The binder covers a patch of a Geoalkalibacter nucleotidyltransferase domain-containing protein where acidic and hydrophobic strand residues lie between short helices and a loop. The structures and outcomes here all come from computer prediction, and none has been tested experimentally.

Target: MKPILERSRPSVSVVDFSREQLMARLRALLGGEILVSAWLIGSCARGDAKPWSDIDLILVRETDLPFVERPRLFPCLDEMGVPVDLLVYTPEEFSALENHPTSFWRQAQKERLRLI

Starting binder: QRSFYYERYRYFSERFLRIILRDALEFFIIKGGDEEAKEARALLDAIDSMSEETAVELLQKLQEMAREIIREEAQQ

Structure prediction before any mutation:
């Protein structure tokens, strides 16, 4: 029998917040950061999040970091208590994504909600 | 080693890593030359069996290559 602690869910989940509360908290945490814009995407933006869902964000800022290392720029988001998946683009990269042909980006553009 | 795992857990869930890796490969199927597209299709078949470390390395490489294509198109 597995210990109960290994199977228990975190005490904080995205479904413990309204979408508006979630966005307000994200804005508060990101308000002191260097950003051109910030966007909520994924199940939280669509309104179909599950208790185990991550928060998915697109953040736009200048950086020389490799793509996979850029989320290190935002340790403030650890305070959400819910895992956050970060896509960080430069303004040039984000502008180029306007016409990005992939299915992920077409869906992200339809659902995204502006945080900053 | 601890820093690596912290970065991975904080930045991408394994599910999200593979979603974004699929997107990067789809880009090359659409925008790449014939050989790049063929290779991208083969890599799509391998995504779910890739280790996380391999997937992260591949994602970074594909993003760098995509940036070069995008930059070249902007200079036309």
């Amino acid at each position: 029998m597995k210990p109960i602690l290994e199977r228990s869910r975190p005490s904080v989940s995205v479904v413990d917040f309204s979408r508006e509360q979630l966005m307000a908290r994200l804005r508060a945490l990101l308000g002191g950061e260097i950003l051109v814009s910030a966007w909520l995407i994924g199940s939280c933006a669509r309104g179909d999040a599950k208790p185990w869902s991550d928060i998915d964000l697109i953040l736009v800022r200048e950086t020389d970091l490799p793509f996979v290392e850029r989320p290190r720029l935002f340790p403030c988001l650890d305070e959400m208590g819910v895992p956050v998946d970060l896509l960080v683009y430069t303004p040039e990269e984000f502008s180029a994504l306007e016409n990005h042909p992939t299915s992920f980006w077409r869906q992200a553009q339809k659902e995204r909600l502006r945080l900053i | 080693q601890r820093s690596f795992y912290y970065e991975r857990y904080r930045y991408f869930s394994e599910r999200f890593l593979r979603i974004i890796l699929r997107d990067a490969l789809e880009f090359f199927i659409i925008k790449g030359g014939d050989e790049e597209a063929k290779e991208a299709r083969a890599l799509l078949d391998a995504i779910d069996s890739m280790s996380e470390e391999t997937a992260v390395e591949l994602l970074q490489k594909l993003q760098e290559m995509a940036r070069e294509i995008i930059r070249e198109e902007a200079q036309q």

Each step makes replacements in the binder and is compared with the reference, the best design so far.

Problem: Tyr11, in a binder loop, rests on target Pro71 and forms a backbone hydrogen bond with Leu86. What does Tyr11Asp do?

Solution: The calculation strongly disfavors it. Asp11 finds no steady partner, the binder shifts, and its Ser13 loses hydrogen bonds to target Asp54 and Asp85. A negative charge probably suits neither the proline nor this acidic neighborhood.

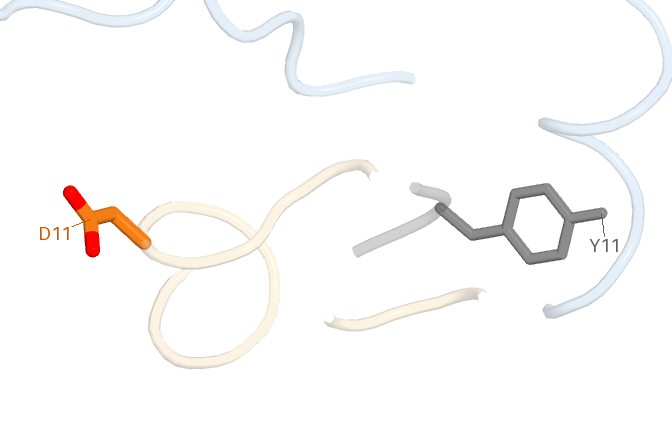
Tyr11Asp, old binder overlaid on the new pose, with the old side chain gray, the new orange, and no target residues (blue elsewhere) close enough to draw. Throughout, dashed lines are the polar contacts of just the one model drawn; the text counts only contacts that most of the models share.

Problem: Glu26, on the binder's second helix, touches target Thr102 and hydrogen-bonds to the backbone and side chain of Ser103. How does Glu26Ser fare?

Solution: It is heavily disfavored. Ser26 makes no lasting contact, probably for lack of reach, and binder Phe27 and Ile30 leave target His100 and Pro101.

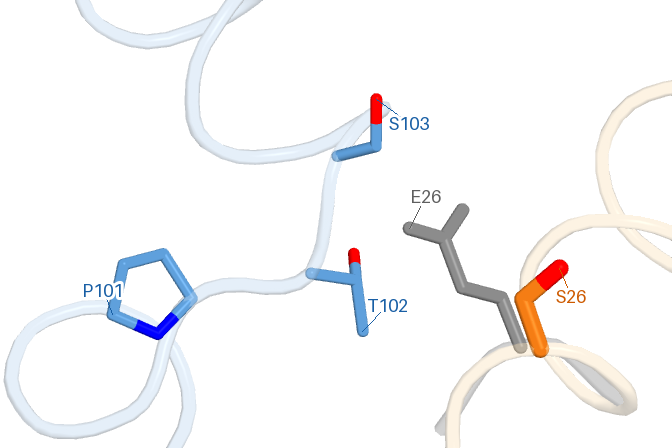
Glu26Ser with target Pro101, Thr102 and Ser103.

Problem: What about Glu26Asn, which offers target Thr102 and Ser103 an amide?

Solution: The calculation disfavors it. The binder moves and Asn26 holds nothing steadily. Being shorter and uncharged, asparagine seems unable to reproduce glutamate's hydrogen bonds.

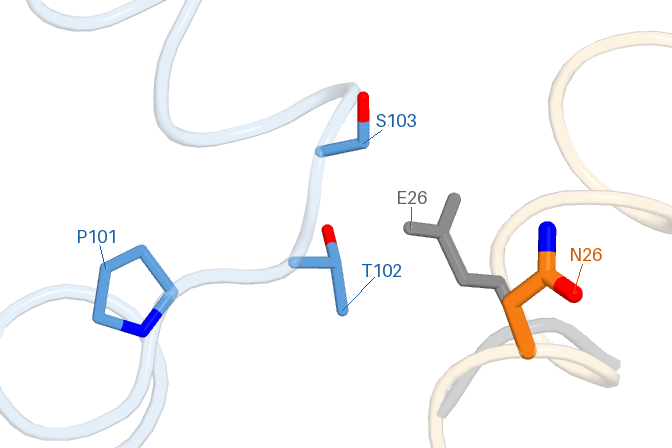
Glu26Asn with target Pro101, Thr102 and Ser103.

Problem: Binder loop residue Phe12 lies against target Leu87. What follows from Phe12Gly?

Solution: This is disfavored. Gly12 only grazes target Asp54 and Asp85, and the pose changes. Glycine removes a hydrophobic contact and probably loosens the loop.

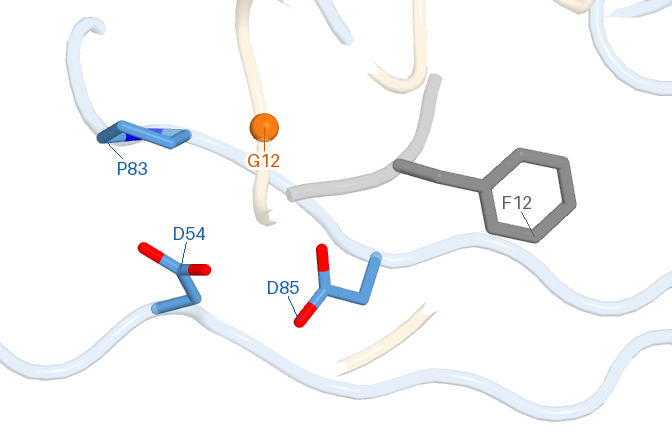
Phe12Gly, old binder overlaid on the new pose, with target Asp54, Pro83 and Asp85.

Problem: Binder Phe16 covers target Asp56, Asp85, Leu87 and Phe104. On the fourth helix, Gln60 touches target Pro66 and hydrogen-bonds to the backbone of Phe67 and Val68, while Gln63 touches Phe67. How do Phe16Asn, Gln60Leu and Gln63Tyr fare together?

Solution: The calculation strongly disfavors them and cannot place the binder reliably. Lost hydrophobic cover and hydrogen bonds may contribute, but no single replacement can be blamed.

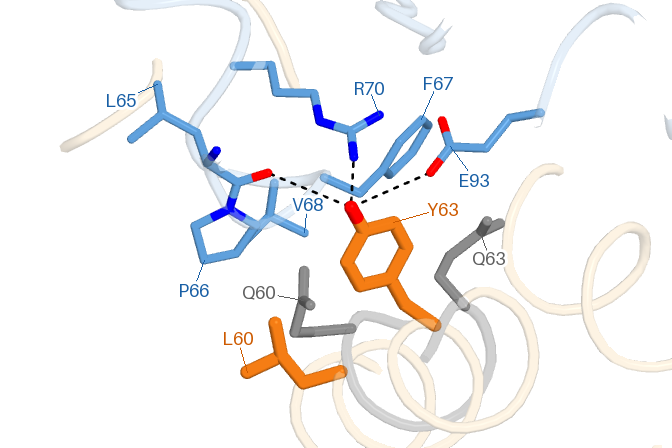
Gln60Leu and Gln63Tyr with target Pro66, Phe67, Val68 and Glu93.

Problem: Binder Arg10 brushes the target around Pro71, Asp23 hydrogen-bonds to Thr102 and touches Phe104, and Glu26 bonds to Ser103. What comes of Arg10Met, Asp23Phe and Glu26Val?

Solution: The set is heavily disfavored, with no dependable pose. Phenylalanine and valine side chains cannot hydrogen-bond to the target loop, a plausible cause, though the effects cannot be separated.

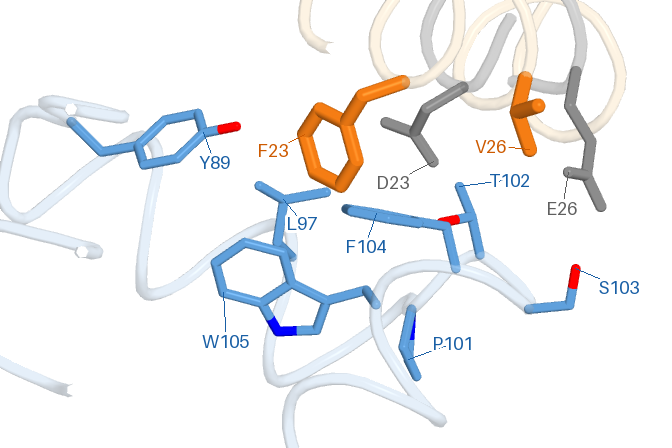
Asp23Phe and Glu26Val with target Thr102, Ser103 and Phe104.

Problem: Binder Gln63 sits against target Phe67. What does Gln63His do?

Solution: It is favored by the calculation and enters the reference. His63 keeps the Phe67 contact and adds a hydrogen bond to target Glu93, while binder Asp23 gains one to the Phe104 backbone. A polar ring plausibly suits a spot between an aromatic and an acid.

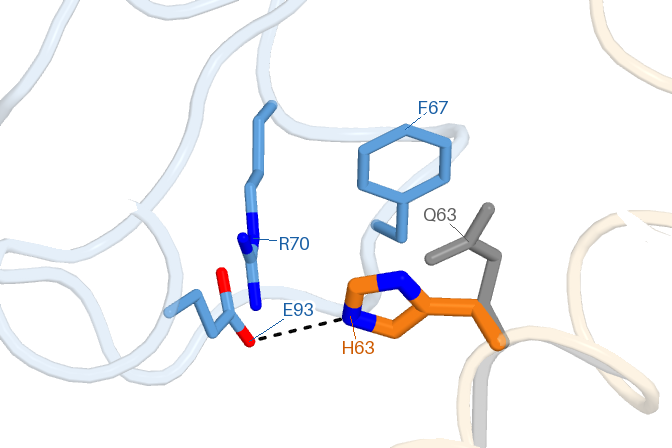
Gln63His with target Phe67, Arg70 and Glu93.

Problem: Binder Gln60 lies along target Pro66 and bonds to the backbone of Phe67 and Val68. How does Gln60Val compare?

Solution: The calculation disfavors it. Val60 touches only Val68, and the binder shifts. The target's exposed backbone probably needs a hydrogen-bonding partner, which neither valine nor the earlier leucine supplies.

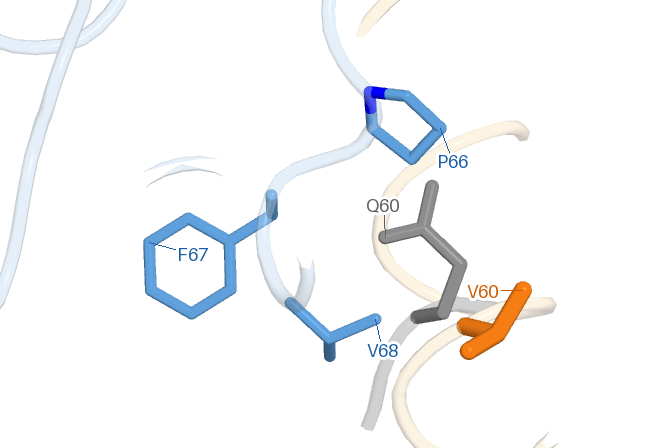
Gln60Val with target Pro66, Phe67 and Val68.

Problem: Can Glu26His take over glutamate's contacts with target Thr102 and Ser103?

Solution: It is disfavored. His26 has no steady contact, although binder Arg15 gains salt bridges to target Asp56 and Asp85. The ring likely lacks the carboxylate's geometry and charge.

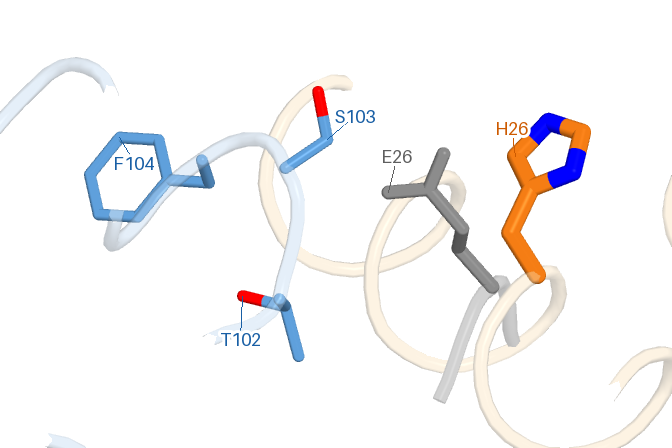
Glu26His with target Thr102, Ser103 and Phe104.

Problem: And Glu26Thr, which puts a branched, hydroxyl-bearing side chain opposite the same target residues?

Solution: The calculation disfavors this too. Thr26 fails to engage, and binder Phe27 leaves target His100, as with every single replacement here. Glutamate's length and charge together appear to secure this edge.

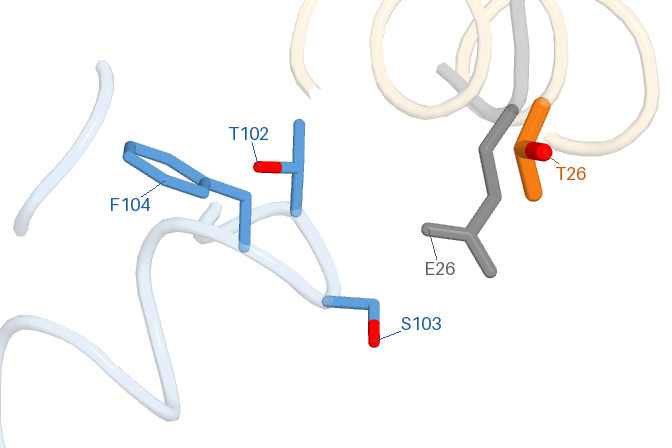
Glu26Thr with target Thr102, Ser103 and Phe104.

Problem: Ile20, on the binder's second helix, nestles against target Leu87 and Phe104. What happens with Ile20Arg?

Solution: It is strongly disfavored. Arg20 retains Leu87 and hydrogen-bonds to target Tyr89, but loses Phe104 as the pose shifts. The new bond probably cannot repay placing a charge in a hydrophobic patch.

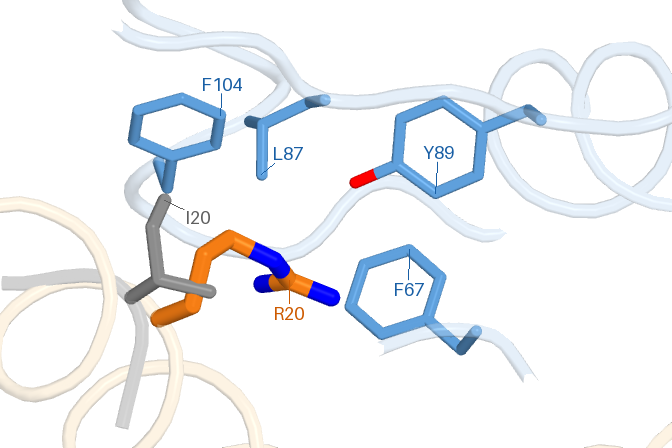
Ile20Arg with target Phe67, Leu87, Tyr89 and Phe104.

Problem: Binder Tyr11 meets target Pro71 and Leu86, Phe16 spans Asp56, Asp85, Leu87 and Phe104, and Ile20 shares the latter pair. What do Tyr11Leu, Phe16Arg and Ile20Val do together?

Solution: The calculation weighs heavily against them. Leu11 touches target Val68 and Pro71, Arg16 forms salt bridges with Asp56 and Asp85, and Val20 meets Phe67 and Leu87. However, neither Arg16 nor Val20 reaches Phe104, and binder Ser13 loses its hydrogen bonds. These losses may outweigh the salt bridges, though no replacement is isolated.

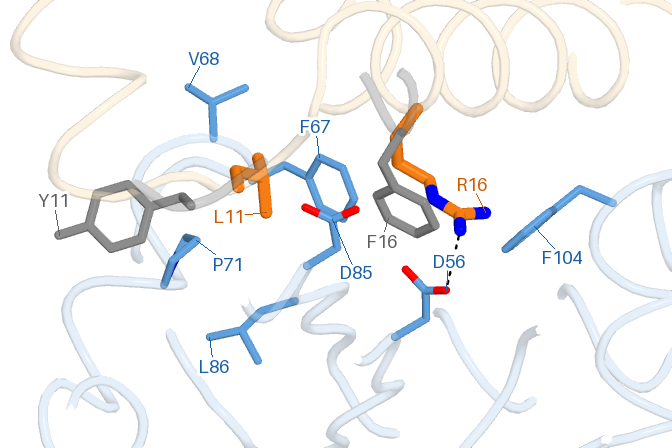
Tyr11Leu and Phe16Arg with target Asp56, Val68, Pro71, Asp85 and Phe104.

Problem: How does Phe16Met alone fare on that surface of target Asp56, Asp85, Leu87 and Phe104?

Solution: The calculation has no clear preference, so the reference stays. Met16 keeps all but Phe104. In a shifted pose, binder Arg15 pairs with both aspartates while Tyr11 loses its Leu86 bond, so gains and losses may cancel.

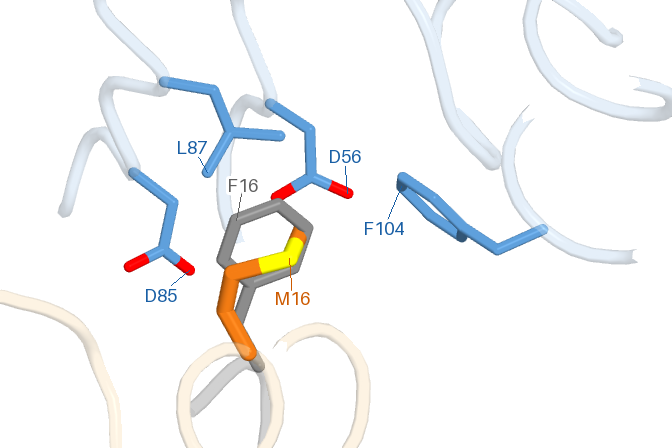
Phe16Met with target Asp56, Asp85, Leu87 and Phe104.

Problem: Ala55, on the binder's fourth helix, has no steady target contact. What does Ala55Gln do?

Solution: It is favored and carried forward. Gln55 makes no steady contact either. Elsewhere, binder Arg15 gains a salt bridge to target Asp85, while Tyr11 loses its Leu86 bond and Phe12 leaves Leu87. The contacts do not explain the improvement.

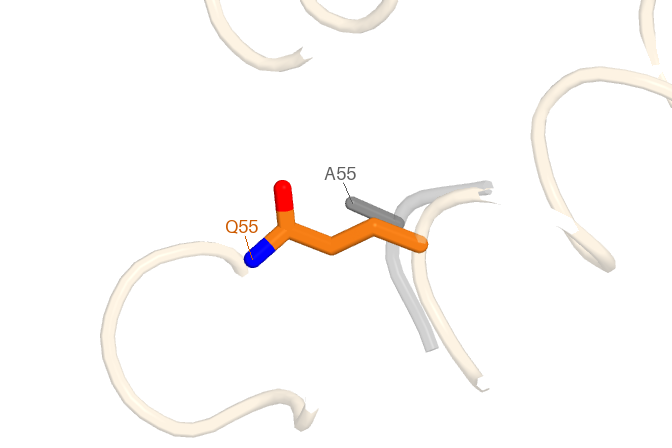
Ala55Gln, with no target residue near enough to draw.

Problem: Binder Phe16 now touches target Asp85, Leu87 and Phe104, and Ile20 touches Leu87 and Phe104. Arg67 forms a salt bridge with target Glu93 but sits near the like-charged Arg70. What about Phe16Met, Ile20Met and Arg67Met?

Solution: The calculation favors the trio, which joins the reference. Met16 covers target Asp56, Asp85 and Leu87, Met20 keeps Leu87 and Phe104, and Met67 lies against Glu93 and Leu97. Binder Phe12 also settles onto target Phe67 and Leu87. Flexible hydrophobic packing and relief of charge repulsion may both help. Phe16Met alone made no clear difference earlier, and the credit cannot be divided.

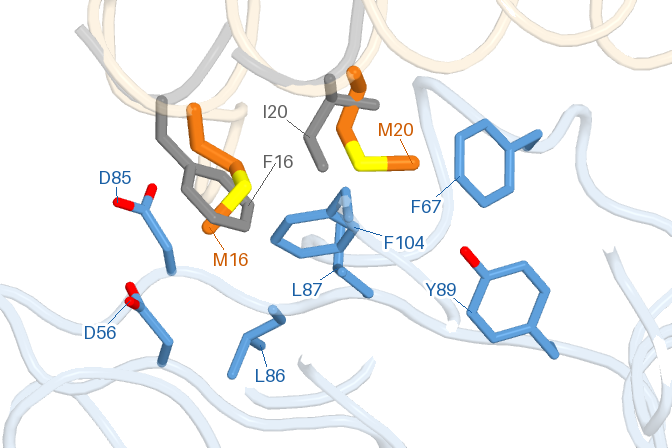
Phe16Met and Ile20Met with target Asp56, Asp85, Leu87 and Phe104.

Problem: Glu14, on the binder's second helix, has no lasting target partner. How does Glu14Asp fare?

Solution: It is neither favored nor disfavored, and is not kept. Asp14 also stays clear of the target, which probably explains the indifference.

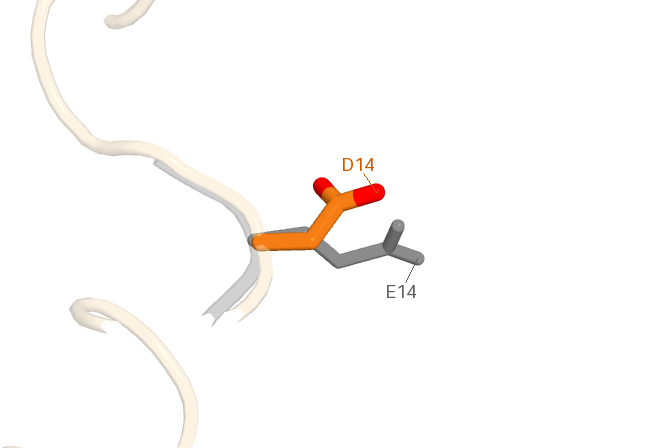
Glu14Asp, with no target residue near enough to draw.

Problem: Gln75, near the binder's C-terminus, has no steady target contact. What does Gln75Ala do?

Solution: The calculation rates it about level, and the reference stands. Ala75 likewise engages nothing, suggesting this position contributes little.

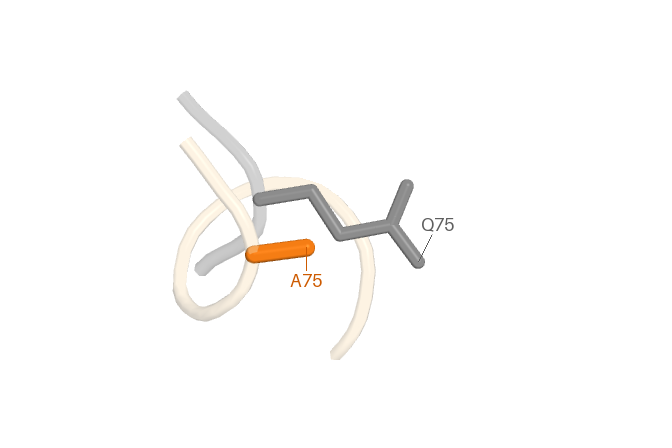
Gln75Ala, with no target residue near enough to draw.

The best design combines Phe16Met, Ile20Met, Ala55Gln, Gln63His and Arg67Met. It is strongly favored over the start, with a confidently predicted interface.

Final binder: QRSFYYERYRYFSERMLRIMLRDALEFFIIKGGDEEAKEARALLDAIDSMSEETQVELLQKLHEMAMEIIREEAQQ

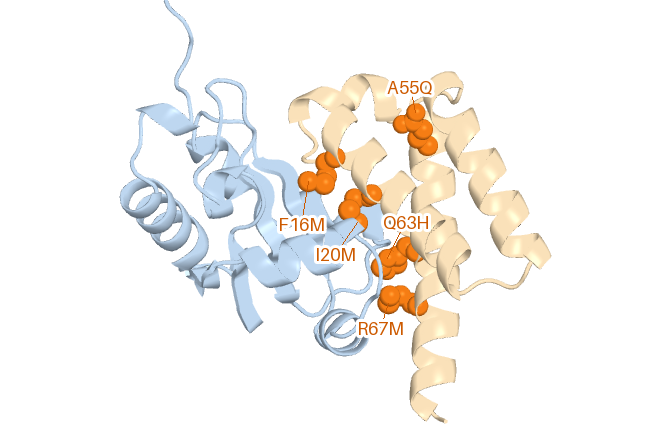
The final complex, target pale blue and binder pale orange, with side chains that differ from the start as orange spheres.

The predictions favor a hydrophobic center with well-matched polar edges. Binder positions 12, 16 and 20 suit sizable nonpolar side chains over target Leu87, with Ile19 and Met20 covering Phe104. Beside them, binder Ser13 and Arg15 engage the target's aspartates. At the target's Thr102 and Ser103 loop, the preferred arrangement keeps binder Asp23 and especially Glu26, with Phe27 and Ile30 against Pro101.

On the binder's fourth helix, the predictions favor Gln60 for bonding to the target backbone, and His63 between target Phe67 and Glu93. Methionine at binder position 67, facing target Leu97, is supported only in combination. They argue against aspartate at binder position 11, glycine at 12, arginine at 20, valine at 60, and every substitute tried for Glu26. New salt bridges are not enough when hydrophobic cover or existing hydrogen bonds are lost.